# Mutating an antibody Fv against an Endozoicomonas globin

The target is a globin from Endozoicomonas.

Target sequence: METEYTPIFNDSFQRCTGDPDFLDRFYRIFLSSSEEVKAKFSHTDMQLQKKIMLKSLAYMVHANINPASIHKTAINHDKHHLNIAPHFYELWLDSMIQAVEQTDPCFNEKVAQAWRETLQPGINHMIKQYHAS

Starting Fv (numbered sequentially along each chain; H: is heavy, L: is light, and target residues have no prefix): VH: QVQLQESGPGLVKPSETLSLTCSISGVSISEFFWSWIRQSPGKGLEWIGYIHYKGFRYYNPSLKSRLTISVDTSKNQFSLKITSVTAADTAVYYCASLELDRLSYFRYWGQGTPVTVSS VL: EIVLTQSPATLSVSPGGRASLSCRASQSVDDDLSWYQQKPGQAPRLVIYGTSNRATDISPRFSGSRSGTDFNLTISRMQSGDFAVYFCQQGDDLPFTFGQGTKLEIK

Structure prediction before any mutation:
Amino acid sequence: METEYTPIFNDSFQRCTGDPDFLDRFYRIFLSSSEEVKAKFSHTDMQLQKKIMLKSLAYMVHANINPASIHKTAINHDKHHLNIAPHFYELWLDSMIQAVEQTDPCFNEKVAQAWRETLQPGINHMIKQYHAS
Amino acid sequence: QVQLQESGPGLVKPSETLSLTCSISGVSISEFFWSWIRQSPGKGLEWIGYIHYKGFRYYNPSLKSRLTISVDTSKNQFSLKITSVTAADTAVYYCASLELDRLSYFRYWGQGTPVTVSS
Amino acid sequence: EIVLTQSPATLSVSPGGRASLSCRASQSVDDDLSWYQQKPGQAPRLVIYGTSNRATDISPRFSGSRSGTDFNLTISRMQSGDFAVYFCQQGDDLPFTFGQGTKLEIK
Repeated sequence: METEYTPIFNDSFQRCTGDPDFLDRFYRIFLSSSEEVKAKFSHTDMQLQKKIMLKSLAYMVHANINPASIHKTAINHDKHHLNIAPHFYELWLDSMIQAVEQTDPCFNEKVAQAWRETLQPGINHMIKQYHAS
Repeated sequence: QVQLQESGPGLVKPSETLSLTCSISGVSISEFFWSWIRQSPGKGLEWIGYIHYKGFRYYNPSLKSRLTISVDTSKNQFSLKITSVTAADTAVYYCASLELDRLSYFRYWGQGTPVTVSS
Repeated sequence: EIVLTQSPATLSVSPGGRASLSCRASQSVDDDLSWYQQKPGQAPRLVIYGTSNRATDISPRFSGSRSGTDFNLTISRMQSGDFAVYFCQQGDDLPFTFGQGTKLEIK
């Protein structure tokens, strides 16, 4: 099941990251999804944040297999550091799928599912660390 | 004592497929992302793409339509195929580890294998 | 894609001297710039990553620095093993790209 989604995700990921507006669309959607989200990014260099996001996606793919690859990020986001509560990851994922829909000319429900399946294990690790902190 | 070793034919005819394998020892293929990089007098060092052993991959857009990077977990190996080769694909080909702390640089390199595209 | 321009193309330095190699990025690469040493017939060898972090077993005579989009590799007290070609590489944006190299040769 997870193997079936990997090629679909890879092709969509490369199509999306090849579009220079992809991450602009993502952040526009994400920052408008909640005033709380907007407030957390109010002093953020958004050009830098877009570059960090590409690396974060690679880390989340790897966390599917090796949770240690994202564990430092999960600690940094827990209650004692950045305090990123679980509902932010739900908004983040929904905003990412919407950006993929606006960017990927091959978008369909299977593409949407491939993104969810690929990213959810890293998100689950982030949420698990938050609750344990 | 991580070691990487490229292998494959050193001579490939134009329009055929270049095919290389990187054998990894001293670490499991699951420990890093893995990359192909080539070097030629005309283009210098050129990054080809990377792969994770679960199949997540990213290809340099300049080569994407002709590339396949694959993993064989049971052999602790990953591979490169470039179809429809021309003289522009003549290079020394390296495999390398993409380090997890930043996903931005290559610590372990193979020795390199020269590939010539010629009739 | 991000272009890295290295200067000079060739730098001649006497043994015991000091070398400074430049790499300019066409846009911001944050601190995700690395340096590699390559001797004839060998693979590149990582020297510096993350602008200023020395790789394992690299002498403290090697140091890296940044000012904006300008990066430098400095080698003090040059030894015979330091004469090689040096490449910078950015890993901030895909596709990853390399500079064209600086040949560091004995004066």

The structures here are all computed, so every binding effect is a prediction, not a measurement.

## 1. H:52, H:53 and H:58

This CDR-H2 variant combines H to R at position H:52, Y to D at position H:53 and Y to W at position H:58. Predicted binding worsens.

Originally, H:H52 hydrogen-bonds to H62, both it and H:Y53 lie against I65, and H:Y58 covers F13 and Q14. The variant cannot be placed reliably on the target. New charges beside hydrophobic I65 may be costly, but no mutation can be singled out.

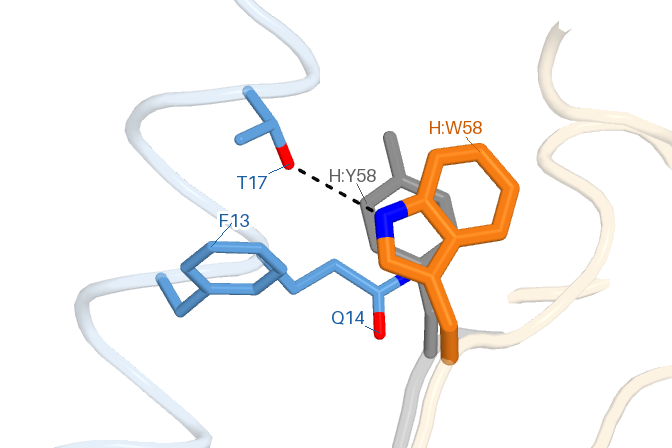
Y to W at position H:58 near F13, Q14 and T17, with the old side chain gray, the new one orange and target residues blue. The close-ups each come from a single predicted structure, whose polar contacts are dashed; the text follows the consensus of the predictions, so the two can differ.

## 2. L:30

With D to Q at position L:30, predicted affinity is similar to the starting design's.

This CDR-L1 aspartate has no lasting contact, while glutamine reaches L48. That peripheral contact apparently adds little, and the mutation is not kept.

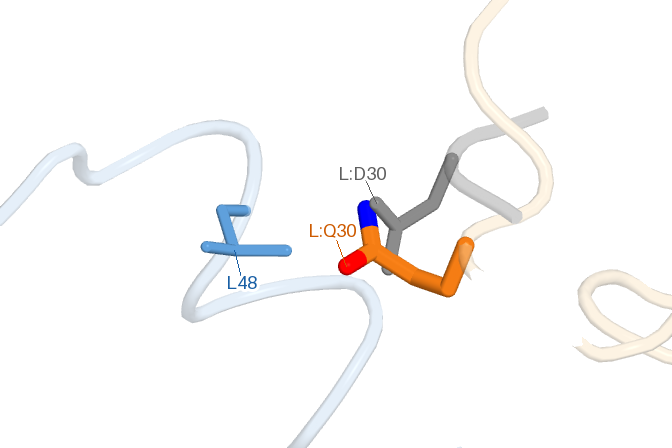
D to Q at position L:30, beside L48.

## 3. H:58

Bottom line on Y to I at position H:58: improved predicted binding.

Isoleucine keeps tyrosine's contact with F13 but releases Q14. Nearby, a backbone hydrogen bond to N10 shifts from H:G55 to H:K54, and H:R57 stops packing against N10. A compact hydrophobic side chain may suit F13 better and let the loop resettle. This becomes the working design.

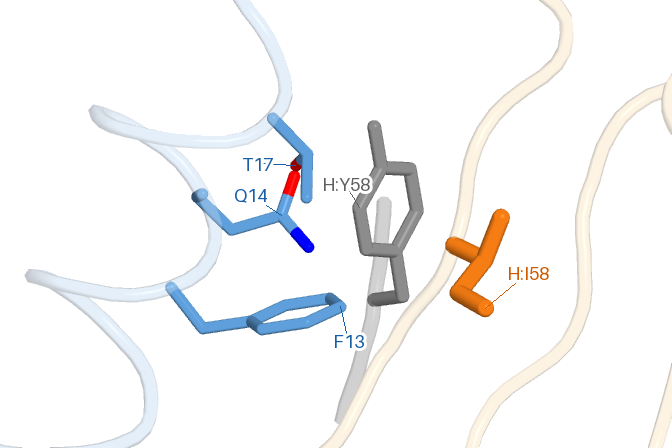
Y to I at position H:58, with F13, Q14 and T17.

## 4. H:30, H:55 and L:93

Together, S to A at position H:30, G to N at position H:55 and D to G at position L:93 are predicted to make the binder much weaker.

In the working design, H:S30 grazes H62, H:G55 grazes N10 and L:D93 rests against K51. The variant has no dependable modeled complex. Losing glycine could strain CDR-H2, and losing aspartate removes a favorable charge near K51, but these effects are not separated.

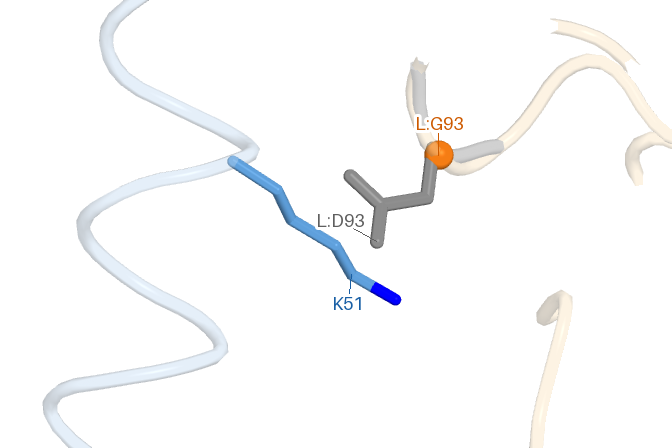
D to G at position L:93 near K51, with the variant overlaid on the earlier design's pose.

## 5. H:100

What L to Y at position H:100 does to predicted binding is reduce it.

This CDR-H3 leucine sits against H62 while its backbone hydrogen-bonds to Y59. Tyrosine keeps H62 and reaches S69, but the backbone bond disappears. The rigid ring may pull the loop out of position, so the working design keeps leucine.

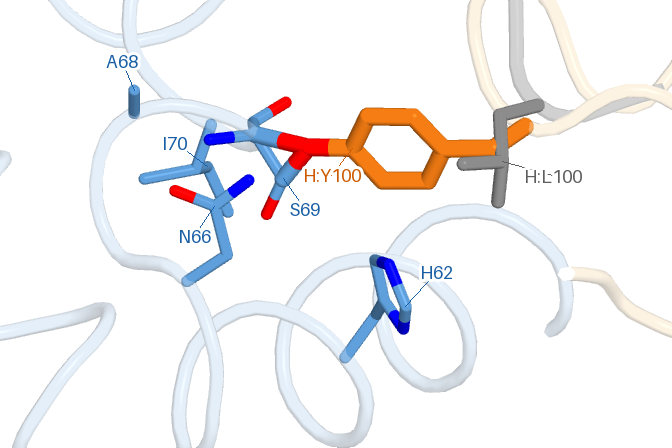
L to Y at position H:100, among H62, N66, A68, S69 and I70.

## 6. H:56, H:57 and H:101

Next come F to L at position H:56, R to T at position H:57 and D to I at position H:101. Modeled binding worsens sharply.

H:F56 normally nestles among F9, F13, A58 and V61, H:R57 forms a salt bridge with D11, and the H:D101 backbone bonds to Y59. No trustworthy binding arrangement emerges for the variant. Shrinking a hydrophobic anchor and removing a charge pair could both hurt, though the blame cannot be divided.

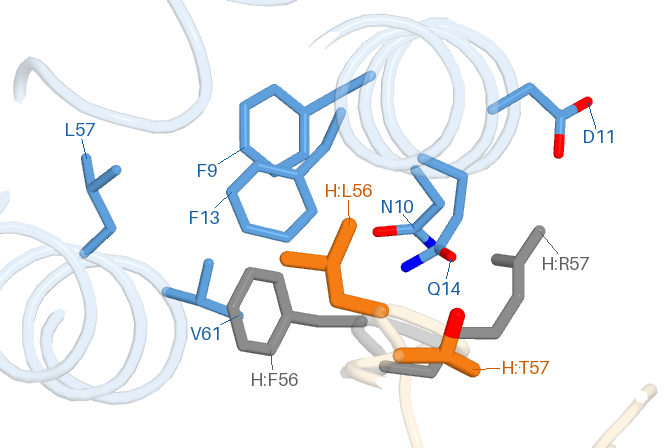
F to L at position H:56 and R to T at position H:57, overlaid on the earlier design's pose near F9, N10, D11, F13, Q14 and V61.

## 7. H:103

For L to T at position H:103, predicted affinity is far below the working design's.

This CDR-H3 leucine lies against K55 and Y59. With threonine, the Fv's placement becomes uncertain. A short, polar side chain probably cannot cover the lysine's hydrocarbon stem and the tyrosine ring as leucine does.

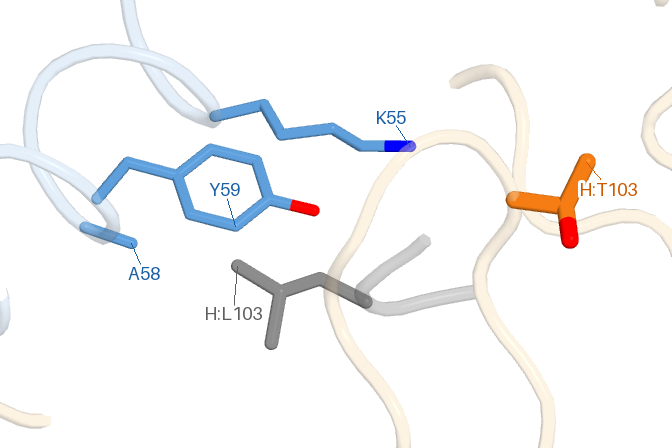
L to T at position H:103, overlaid on the earlier design's pose beside K55, A58 and Y59.

## 8. H:50

The verdict on Y to W at position H:50 is better predicted binding.

Tyrosine at this CDR-H2 position only brushes A58. Tryptophan packs against it, and H:I58 gains contact with L54. Alanine's small side chain plausibly leaves room that the larger ring fills. The mutation joins the working design.

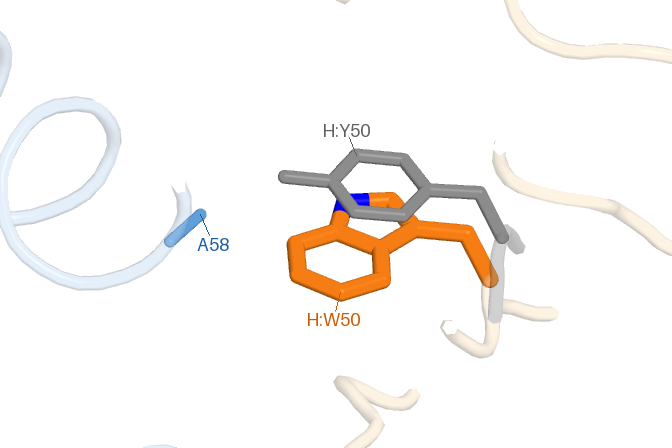
Y to W at position H:50, next to A58.

## 9. H:52

H to Q at position H:52 leaves the binder less potent in the prediction.

Histidine both stacks against H62 and hydrogen-bonds to it, whereas glutamine only skims H62 and I65. New hydrogen bonds to Q14 and K55 appear elsewhere, but contacts with N10, G18 and L54 are lost. The ring's shape seems to matter along with its polarity, and histidine stays.

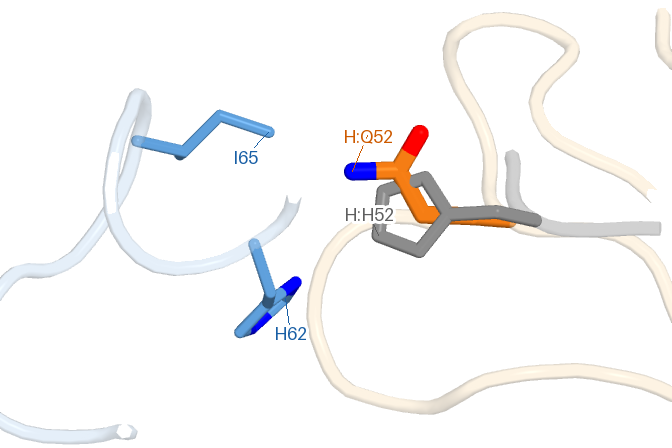
H to Q at position H:52, with H62 and I65.

## 10. H:103

The expected effect of L to F at position H:103 is a large loss of binding.

Phenylalanine contacts A58 instead of Y59, and neighboring H:R102 loses its backbone hydrogen bond to K55. Taken with the threonine variant, this suggests the site needs leucine's size and shape as well as its hydrophobicity.

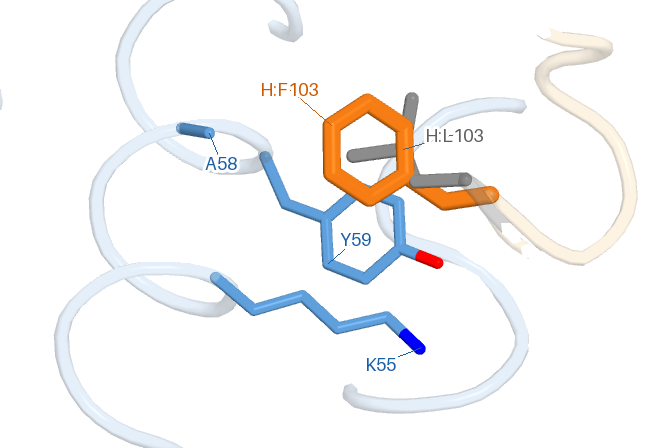
L to F at position H:103 near K55, A58 and Y59, with the old binder overlaid on the new pose.

## 11. H:59

With Y to W at position H:59, computed binding worsens.

Either ring at this CDR-H2 position lies against Q14. H:R57 gains a hydrogen bond to Q14 and H:L103 engages K55, while H:F56 loses its packing against N10. These changes do not clearly explain the decline. Tyrosine is retained.

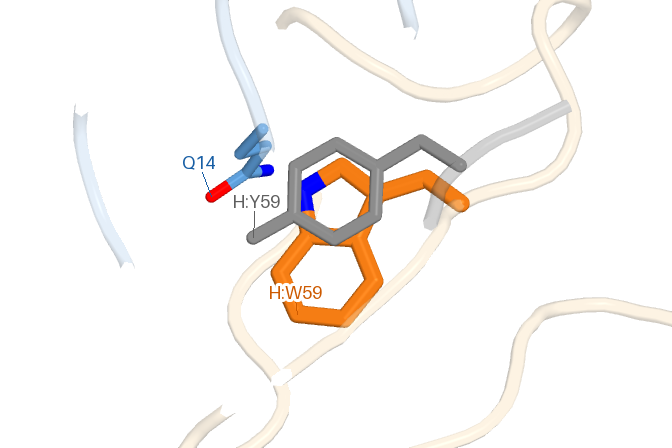
Y to W at position H:59, beside Q14.

## 12. H:54, H:100 and L:96

Combining K to Q at position H:54, L to M at position H:100 and F to Y at position L:96 gives higher predicted affinity than the working design.

H:Q54 preserves the backbone bond to N10 and the contact with I65. H:M100 likewise keeps the backbone bond to Y59 and the contact with H62, perhaps because it is more flexible than tyrosine. In CDR-L3, L:Y96 lightly touches K55, where phenylalanine had no stable contact. H:L103 also gains packing and a backbone bond with K55. No single mutation can be credited, and all three carry forward.

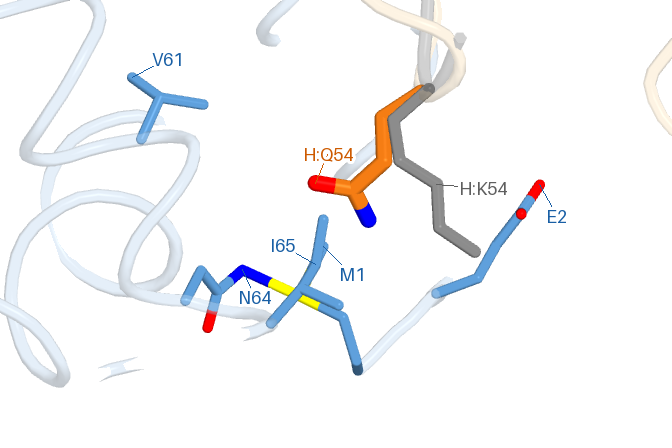
K to Q at position H:54, with M1, E2, V61, N64 and I65.

## 13. H:57

Bottom line on R to L at position H:57: much poorer predicted binding.

Arginine forms a salt bridge with D11, hydrogen-bonds to the N10 backbone and lies along Q14. Leucine can make neither polar interaction and only brushes F13, Q14 and T17. H:I58 also loses T17. Added packing by H:F33 on H62 and H:M100 on Y59 apparently cannot compensate.

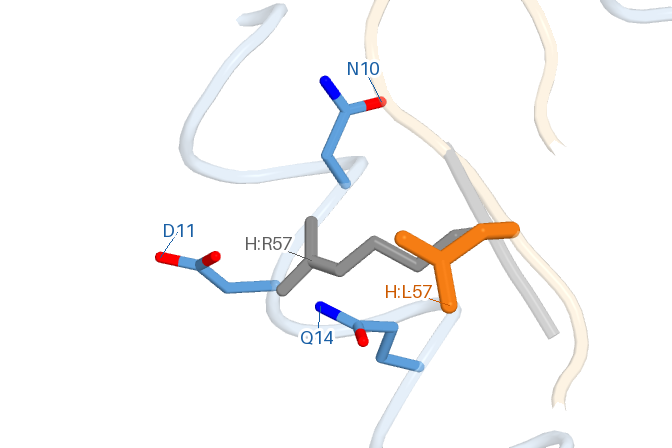
R to L at position H:57, near N10, D11 and Q14.

## 14. H:57

R to H at position H:57 makes the binder less potent in the model.

Histidine hydrogen-bonds to Q14 but loses arginine's links to D11 and N10. Packing shifts elsewhere too, with H:I58 releasing T17 and L54. The decline is milder than with leucine, suggesting that polarity helps but cannot replace arginine's reach and charge. Arginine stays.

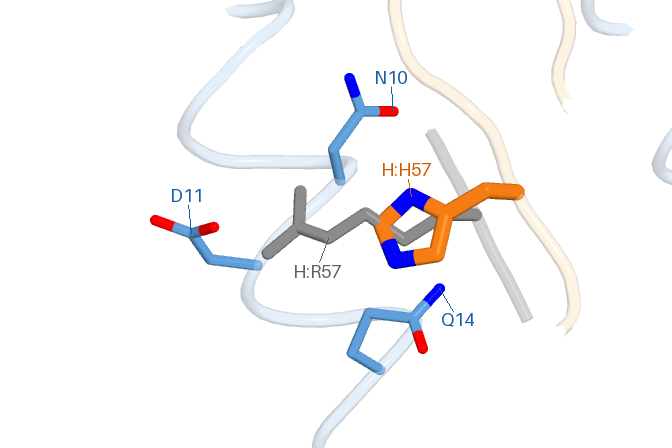
R to H at position H:57, near N10, D11 and Q14.

## What this target wants

The best design is variant 12, which includes the mutations from variants 3 and 8. It is predicted to bind far better than the starting Fv, with a confidently modeled interface.

Final sequences: VH: QVQLQESGPGLVKPSETLSLTCSISGVSISEFFWSWIRQSPGKGLEWIGWIHYQGFRIYNPSLKSRLTISVDTSKNQFSLKITSVTAADTAVYYCASLEMDRLSYFRYWGQGTPVTVSS VL: EIVLTQSPATLSVSPGGRASLSCRASQSVDDDLSWYQQKPGQAPRLVIYGTSNRATDISPRFSGSRSGTDFNLTISRMQSGDFAVYFCQQGDDLPYTFGQGTKLEIK

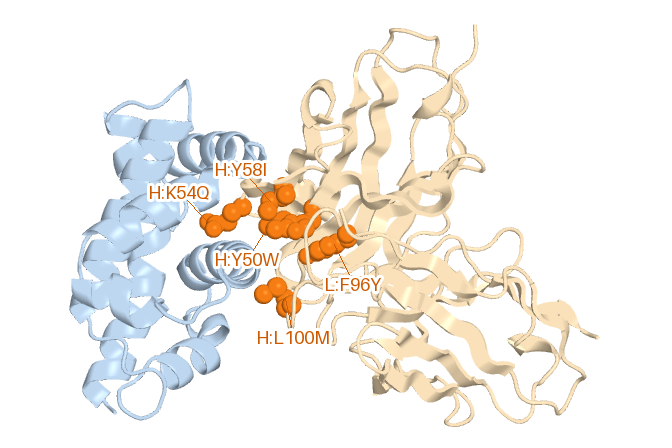
The final complex, with the target pale blue, the binder pale orange and side chains that differ from the start as orange spheres.

The predictions favor well-fitted hydrophobic side chains in CDR-H2: tryptophan at H:50 against A58, and isoleucine at H:58 against F13, T17 and L54. H:F56 contacts a broad patch from F9 to V61, though it is never mutated alone. On the polar side, they favor arginine at H:57 for D11 and N10, and histidine at H:52 for H62.

In CDR-H3, they favor leucine at H:103 against K55 and Y59, and a flexible, nonaromatic residue at H:100 that preserves the backbone bond to Y59. The light chain adds a salt bridge from L:D92 to K51, whose importance is untested.

The models argue against larger rings at H:59, H:100 and H:103, a small polar residue at H:103, and giving up the H:52 ring or the H:57 charge. Extra contacts alone are a poor guide, since several variants gain some while predicted binding falls.